The starting design was a 63-residue minibinder, modelled against a peptidyl-prolyl cis-trans isomerase from Myxococcota.

Target: MQPLRLAPTALALLALACAKDPAPAAAYQGEPAAVVSETCDPASLRDTTEGRACVFIERFASGEGPEAARGQWVRVHYVALLPGGAQLDSSHGDKPLYFKLGHSNDVISGVHEGVEGMQVGERRRITVPPKLGYRGRKLPGVPPDANLTFLVELVDLAQG

Starting binder: MKYILYKMEGDKPVLYAPEPLSEEEKRIYVSEAEDVIPWRANGNQYTAVFLADGSTYLLRELR

In silico complex, binder last:
């Protein structure tokens, strides 16, 4: 019997060979081009002027055209990451997530906040505190007190 | 849209209704909730519903 487990090294090699889509996280590493959330303290995820919970937003690629506004329909590709980088969910390899910005109940408030103002083609890393995510509730696979990271690309802004 | 209804028993979701719920039936669960949280995992969209009595239900969107 082969003693080889599903080694991360072997899976990573296979992924590199076949999986352009499964490795979008590389586009969100290193120094961001800008910090979009200038008043959100990245250590506490508290707004320095208002004191409320905030999302920390880092831009890794600029977009073009109109900025996404509340009330508009958006299409995003995303990866949701747990602390330590494990993947909770991803839209890659499937159709983009489609939702009404600021309104859809299918999307946590931190993602609404982090997508607002994006232009098509823009990529953001959005760090979401529990209060703007799952609010300490027990859900399968989600640590209740953890910050979550969303790697997001706005792929379309519906003309509506 | 139809939804599979689970009830949380400890940390495990357990199927609670034998048939998928309609949109109207989902709306009733949501309307009675103390808190409602959207939740996505492994390509599935869930709605977590927390009731005042401490019970938690999950509605999985069928696509």
């Amino acid at each position: 019997m082969q003693p080889l487990r599903l080694a991360p090294t072997a899976l990573a090699l296979l992924a590199l060979a076949c999986a352009k889509d499964p490795a979008p996280a590389a586009a969100y590493q290193g120094e961001p081009a800008a910090v979009v959330s200038e008043t959100c303290d990245p250590a506490s995820l508290r707004d320095t002027t208002e004191g409320r919970a905030c999302v920390f937003i880092e831009r890794f690629a600029s977009g073009e055209g109109p900025e996404a506004a509340r009330g508009q329909w958006v299409r995003v590709h995303y990866v949701a990451l747990l602390p330590g980088g494990a993947q909770l969910d991803s839209s890659h390899g499937d159709k983009p997530l489609y939702f009404k910005l600021g309104h859809s109940n299918d999307v946590i408030s931190g993602v609404h906040e982090g997508v607002e103002g994006m232009q098509v083609g823009e990529r953001r890393r959005i760090t979401v505190p529990p209060k703007l995510g799952y609010r300490g509730r027990k859900l399968p696979g989600v640590p209740p007190d953890a910050n979550l990271t969303f790697l997001v690309e706005l792929v379309d802004l519906a003309q509506g | 849209m139809k939804y599979i209804l689970y009830k949380m028993e400890g940390d495990k979701p357990v199927l609670y209704a034998p048939e998928p719920l309609s949109e109207e039936e989902k709306r009733i669960y949501v309307s009675e909730a103390e808190d409602v949280i959207p939740w996505r995992a492994n390509g599935n969209q869930y709605t977590a519903v927390f009731l005042a009595d401490g019970s938690t239900y999950l509605l999985r969107e069928l696509r």

The binder sat with its third strand along target loops. Its E34 and D35 formed salt bridges with target R137, and D35 also with R135. Binder I37 and W39 lay against target Y134, W39 reaching L139 and P140, while binder R40 engaged target Y78 and D89. All structures and binding outcomes here were estimated computationally, and none was measured.

For D35E with F50L, the model expected binding to fall sharply. Binder D35 had paired with target R135 and R137, and F50 had rested against R137. The variant could not be placed reliably, leaving it unclear whether the longer acid or the missing aromatic ring was responsible.

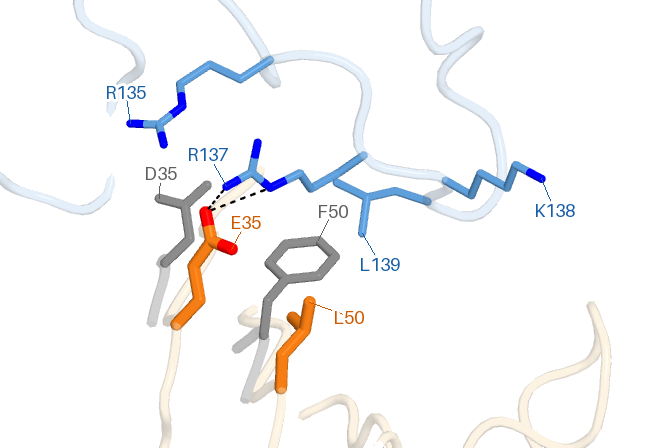
D35E and F50L near target R135, R137, K138 and L139, with old side chains gray, new ones orange and target residues blue. Here and below, any dashes link polar atoms that lie close in one sampled model; the text counts only contacts that most of the models share.

The binder with P38L and L58K was predicted to bind less avidly than the starting design. The new side chains still met target D106 and P140, respectively, but binder R40 lost its hydrogen bond to Y78 and salt bridge with D89. Replacing the rigid proline may have shifted the third strand.

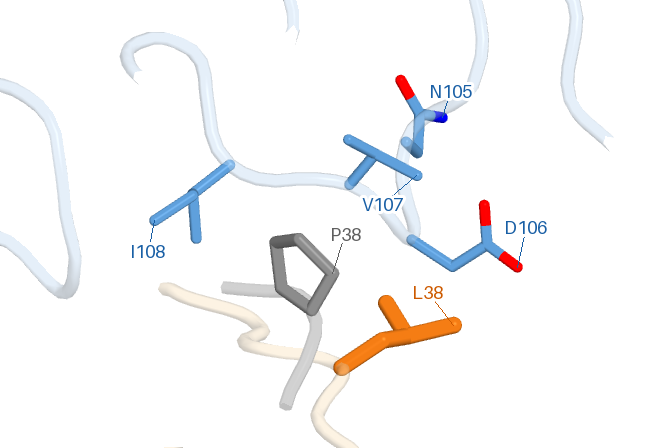
P38L beside target N105, D106, V107 and I108.

D35E with E61R was judged better in predicted binding and became the current lead. Binder E35 kept the salt bridges with target R135 and R137. In the fifth strand, E61 had made no lasting contact, whereas R61 paired with target D106, plausibly a benefit of reversing the charge near an acid. With E35 tolerated here, F50L became the likelier cause of the earlier loss.

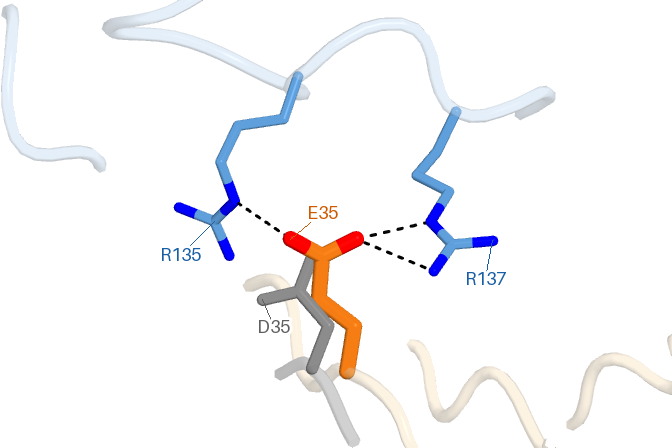
D35E beside target R135 and R137.

The variant with R40K and F50L was expected to lose much of the lead's affinity, and its placement was uncertain. Binder R40 had contacted target Y78, D89 and L97, and F50 had lain against R137 and L139. Lysine offers fewer hydrogen-bonding groups than arginine, but F50L alone might have explained the result.

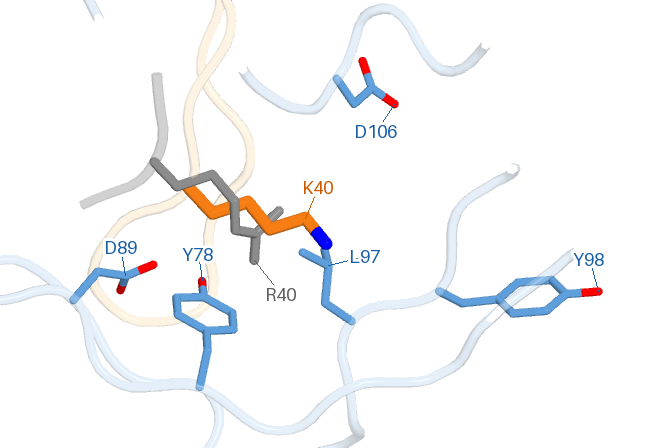
R40K, laid onto the earlier design's pose, near target Y78, D89, L97 and D106.

With E35A and Q45E, modelled binding dropped steeply, and no dependable arrangement emerged. Alanine removed the acid that had paired with target R135 and R137, while binder Q45, which had touched target D106, became negatively charged. Lost attraction and new repulsion could both have contributed.

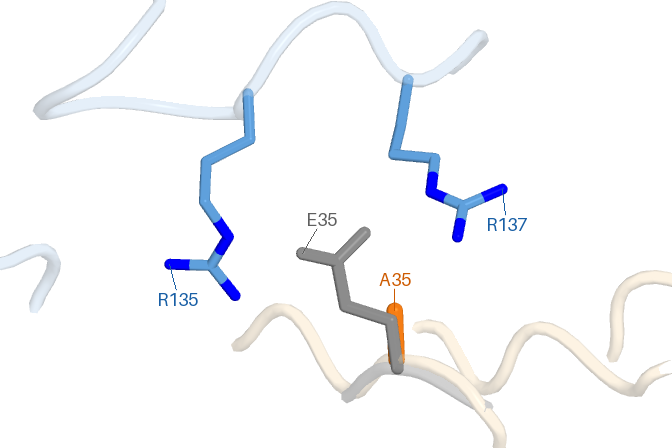
E35A, laid onto the earlier design's pose, near target R135 and R137.

The binder with I37K and W39Y was predicted to bind more avidly and replaced the current lead. Binder Y39 kept the tryptophan's contacts with target Y134, L139 and P140 and added a hydrogen bond to the P140 backbone. K37 stayed against Y134 and bonded to the G133 backbone, giving up the isoleucine's contacts with R135 and R137. The new hydrogen bonds may have outweighed losses that included binder D11's salt bridge with target K138.

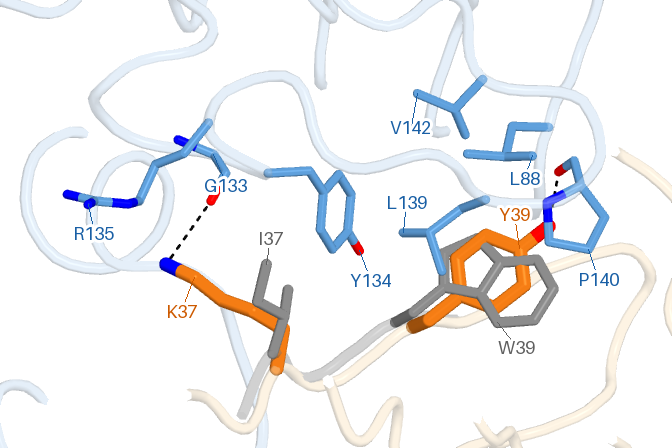
W39Y and I37K among target G133, Y134, R135, L139 and P140.

For E34D with Y39M, the prediction was far weaker binding, without a credible bound structure. Aspartate shortened the binder side chain that had reached target R137. Methionine was still hydrophobic but lacked the ring and hydroxyl that Y39 had presented to target Y134, L139 and P140.

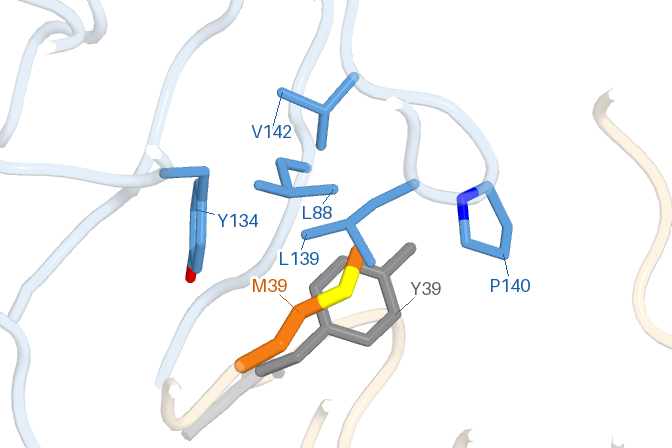
Y39M near target L88, Y134, L139, P140 and V142.

The variant with E34D and Y39N was also expected to lose affinity heavily and could not be positioned with confidence. Asparagine could form hydrogen bonds but offered little surface to the nonpolar patch around target L139 and P140. Because this variant and the last shared E34D, neither isolated the cost of losing tyrosine.

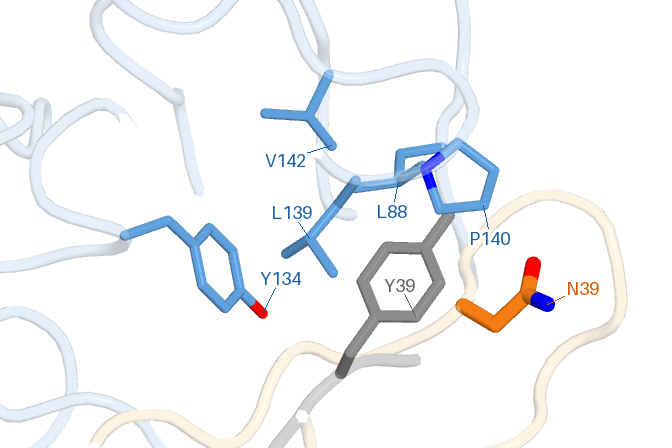
Y39N, laid onto the earlier design's pose, near target Y134, L139 and P140.

For Y39F with N42F, the model expected binding to fall. Binder F39 kept the ring contacts and added target V142, but could not hydrogen-bond to P140. In the adjoining binder loop, F42 gained contact with target L88 and P140 and lost the backbone hydrogen bond to D89. Extra nonpolar contact apparently did not repay the lost polar interactions.

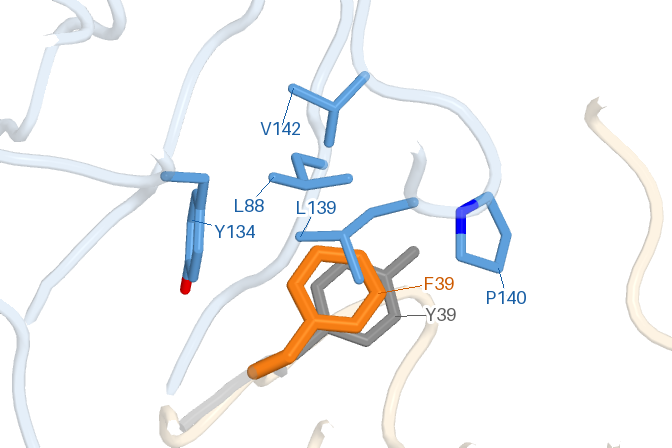
Y39F among target L88, Y134, L139, P140 and V142.

The binder with L5A and K37I was predicted to bind more avidly and was carried forward as the current lead. Position 5, in the first strand, made no sustained target contact with either residue. The restored I37 gave up the hydrogen bond to target G133 but again lay against Y134, R135 and R137, and binder R61 regained its salt bridge with D106. This suggested that the earlier gain owed more to W39Y than to I37K, although L5A may have helped here.

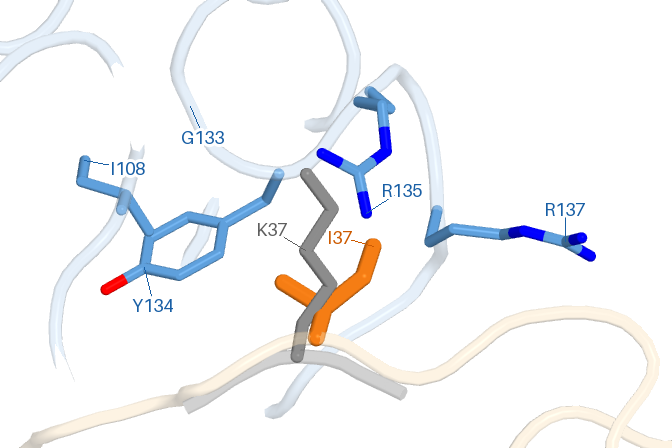
K37I near target G133, Y134, R135 and R137.

P38R with A41K was judged far worse in predicted binding. Binder P38 had nestled against target N105, D106, V107 and I108, whereas arginine touched only D106. K41 kept the alanine's contact with target L88 and added G141, but the E34–R137 salt bridge and the packing of Y39 against P140 disappeared. The long side chains seemed to have unsettled the strand.

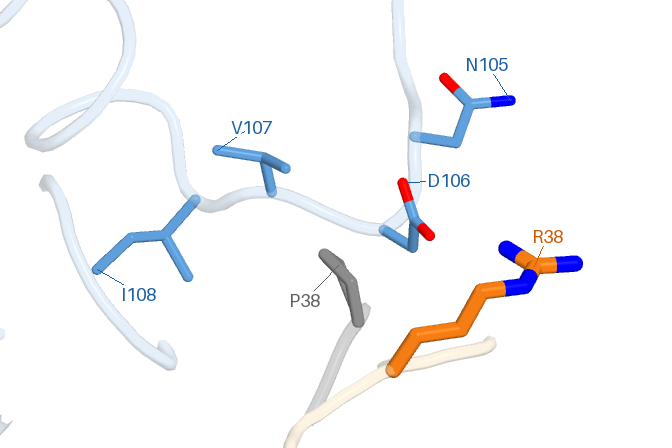
P38R beside target N105, D106, V107 and I108.

The variant with E34W and F50W was expected to lose affinity. Binder W50 preserved the contacts with target R137 and L139, but W34 only grazed R137, where the glutamate had formed a salt bridge. Losing that charge pair was the simplest explanation.

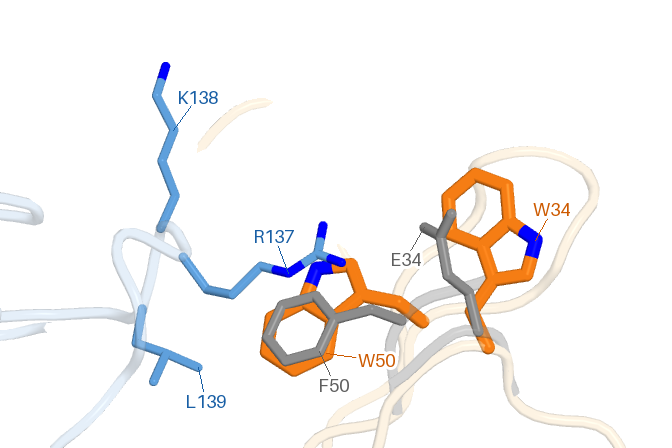
F50W and E34W near target R137, K138 and L139.

For Q45H with F50D, modelled binding fell a long way. In the fourth strand, H45 turned a marginal contact with target D106 into a hydrogen bond, and D50 formed a salt bridge with R137. However, position 50 no longer met L139, and binder E34 and R61 lost their salt bridges. The new acid may have competed with E34 for R137 while removing useful hydrophobic surface.

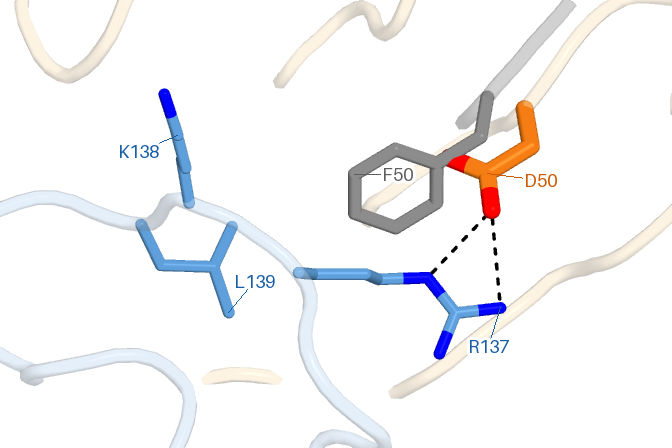
F50D near target R137, K138 and L139.

The binder with Y16L and P18E was predicted to bind about as avidly as the current lead, which was retained. Neither loop position made steady contact with the target before or after, consistent with the neutral result.

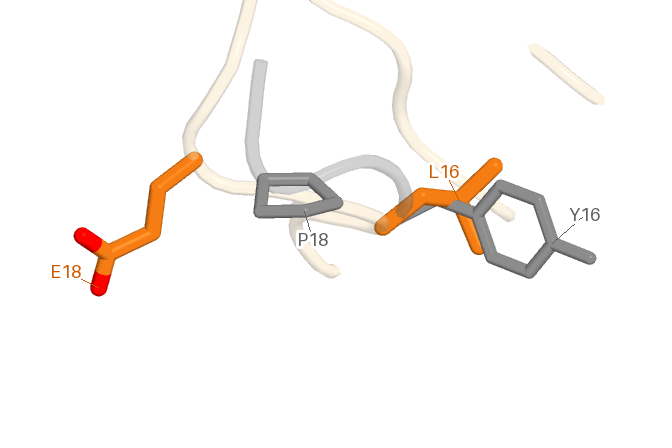
Y16L and P18E, with no target residue close enough to be drawn.

E35Q with A41K was judged worse in predicted binding. Binder Q35 hydrogen-bonded to target R137 but lost the salt bridges with R135 and R137, while K41 kept L88 and added P140. A neutral amide was probably a poor substitute for the acid, though the lysine could have shared the blame.

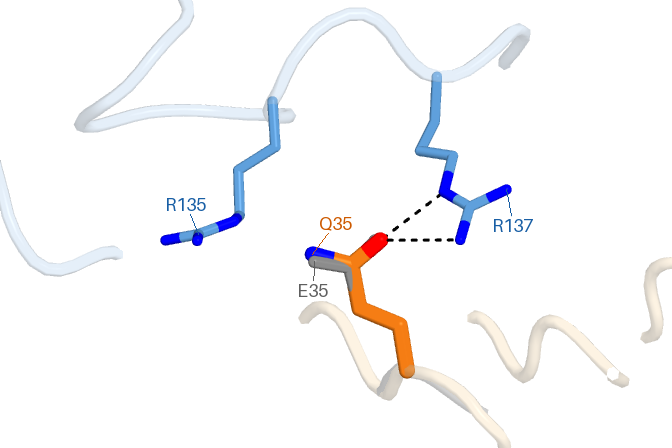
E35Q beside target R135 and R137.

The variant with R60P and L62E was expected to lose considerable affinity. Neither position had a persistent target contact before or after, so direct interactions did not explain the result. Binder I37 lost contact with target R137, and P38 with I108, perhaps because proline distorted the fifth strand and the surrounding sheet.

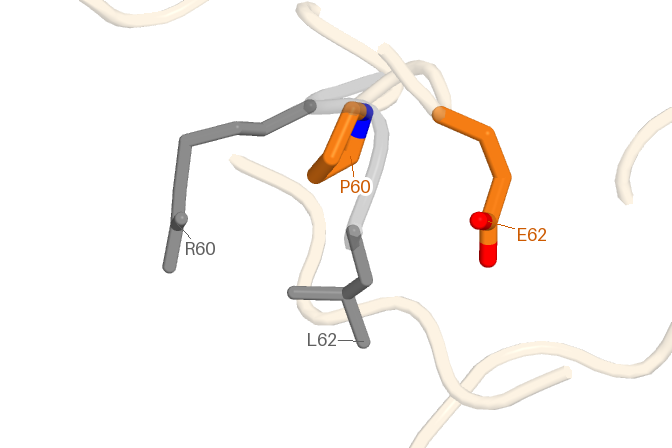
R60P and L62E, with no target residue close enough to be drawn.

For Y39V with L58V, the model expected binding to fall markedly. Binder V39 touched only target Y134, losing L139, P140 and the hydrogen bond, and V58 no longer reached P140. Both valines appeared too short to cover this patch.

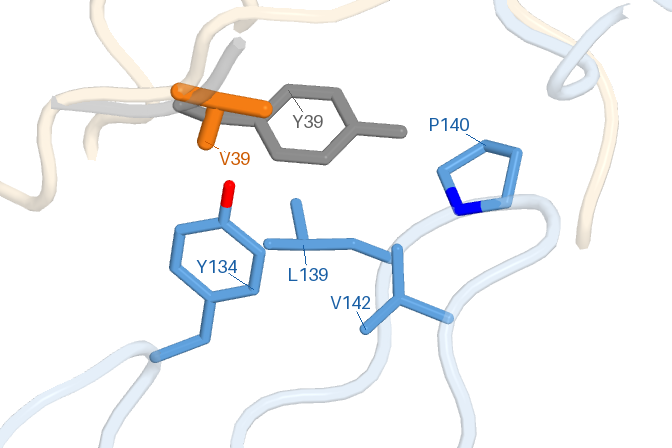
Y39V near target Y134, L139, P140 and V142.

The best design overall carried L5A, D35E, W39Y and E61R, with isoleucine restored at position 37. Its interface was modelled with confidence, and its predicted binding was far better than that of the start.

Final binder: MKYIAYKMEGDKPVLYAPEPLSEEEKRIYVSEAEEVIPYRANGNQYTAVFLADGSTYLLRRLR

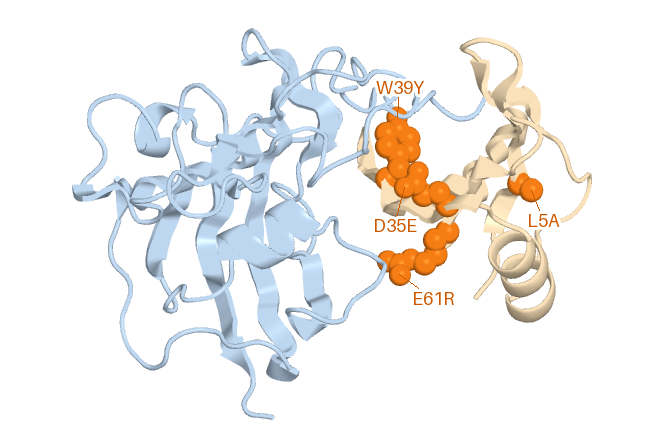
The whole final complex, with the target pale blue, the binder pale orange and side chains that differ from the start as orange spheres.

Since changes came in pairs, preferences at single positions remained inferences. The predictions favored a third strand that matched the target's mix of charged and nonpolar surfaces. Glutamates at binder positions 34 and 35 met the basic R135 and R137, isoleucine at 37 covered Y134, and proline at 38 fitted the N105–I108 loop. Tyrosine at 39 offered both a ring for the Y134, L139 and P140 patch and a hydroxyl for the P140 backbone. Arginines at binder positions 40 and 61 complemented target D89 and D106, with A41 against L88 and the N42–G43 backbone bonded to D89. An aromatic residue at binder position 50 and leucine at 58 completed the nonpolar cover. The predictions disfavored neutralizing the acids, giving up the rings at 39 or 50, placing long side chains at 38 or 41, and introducing proline into the fifth strand.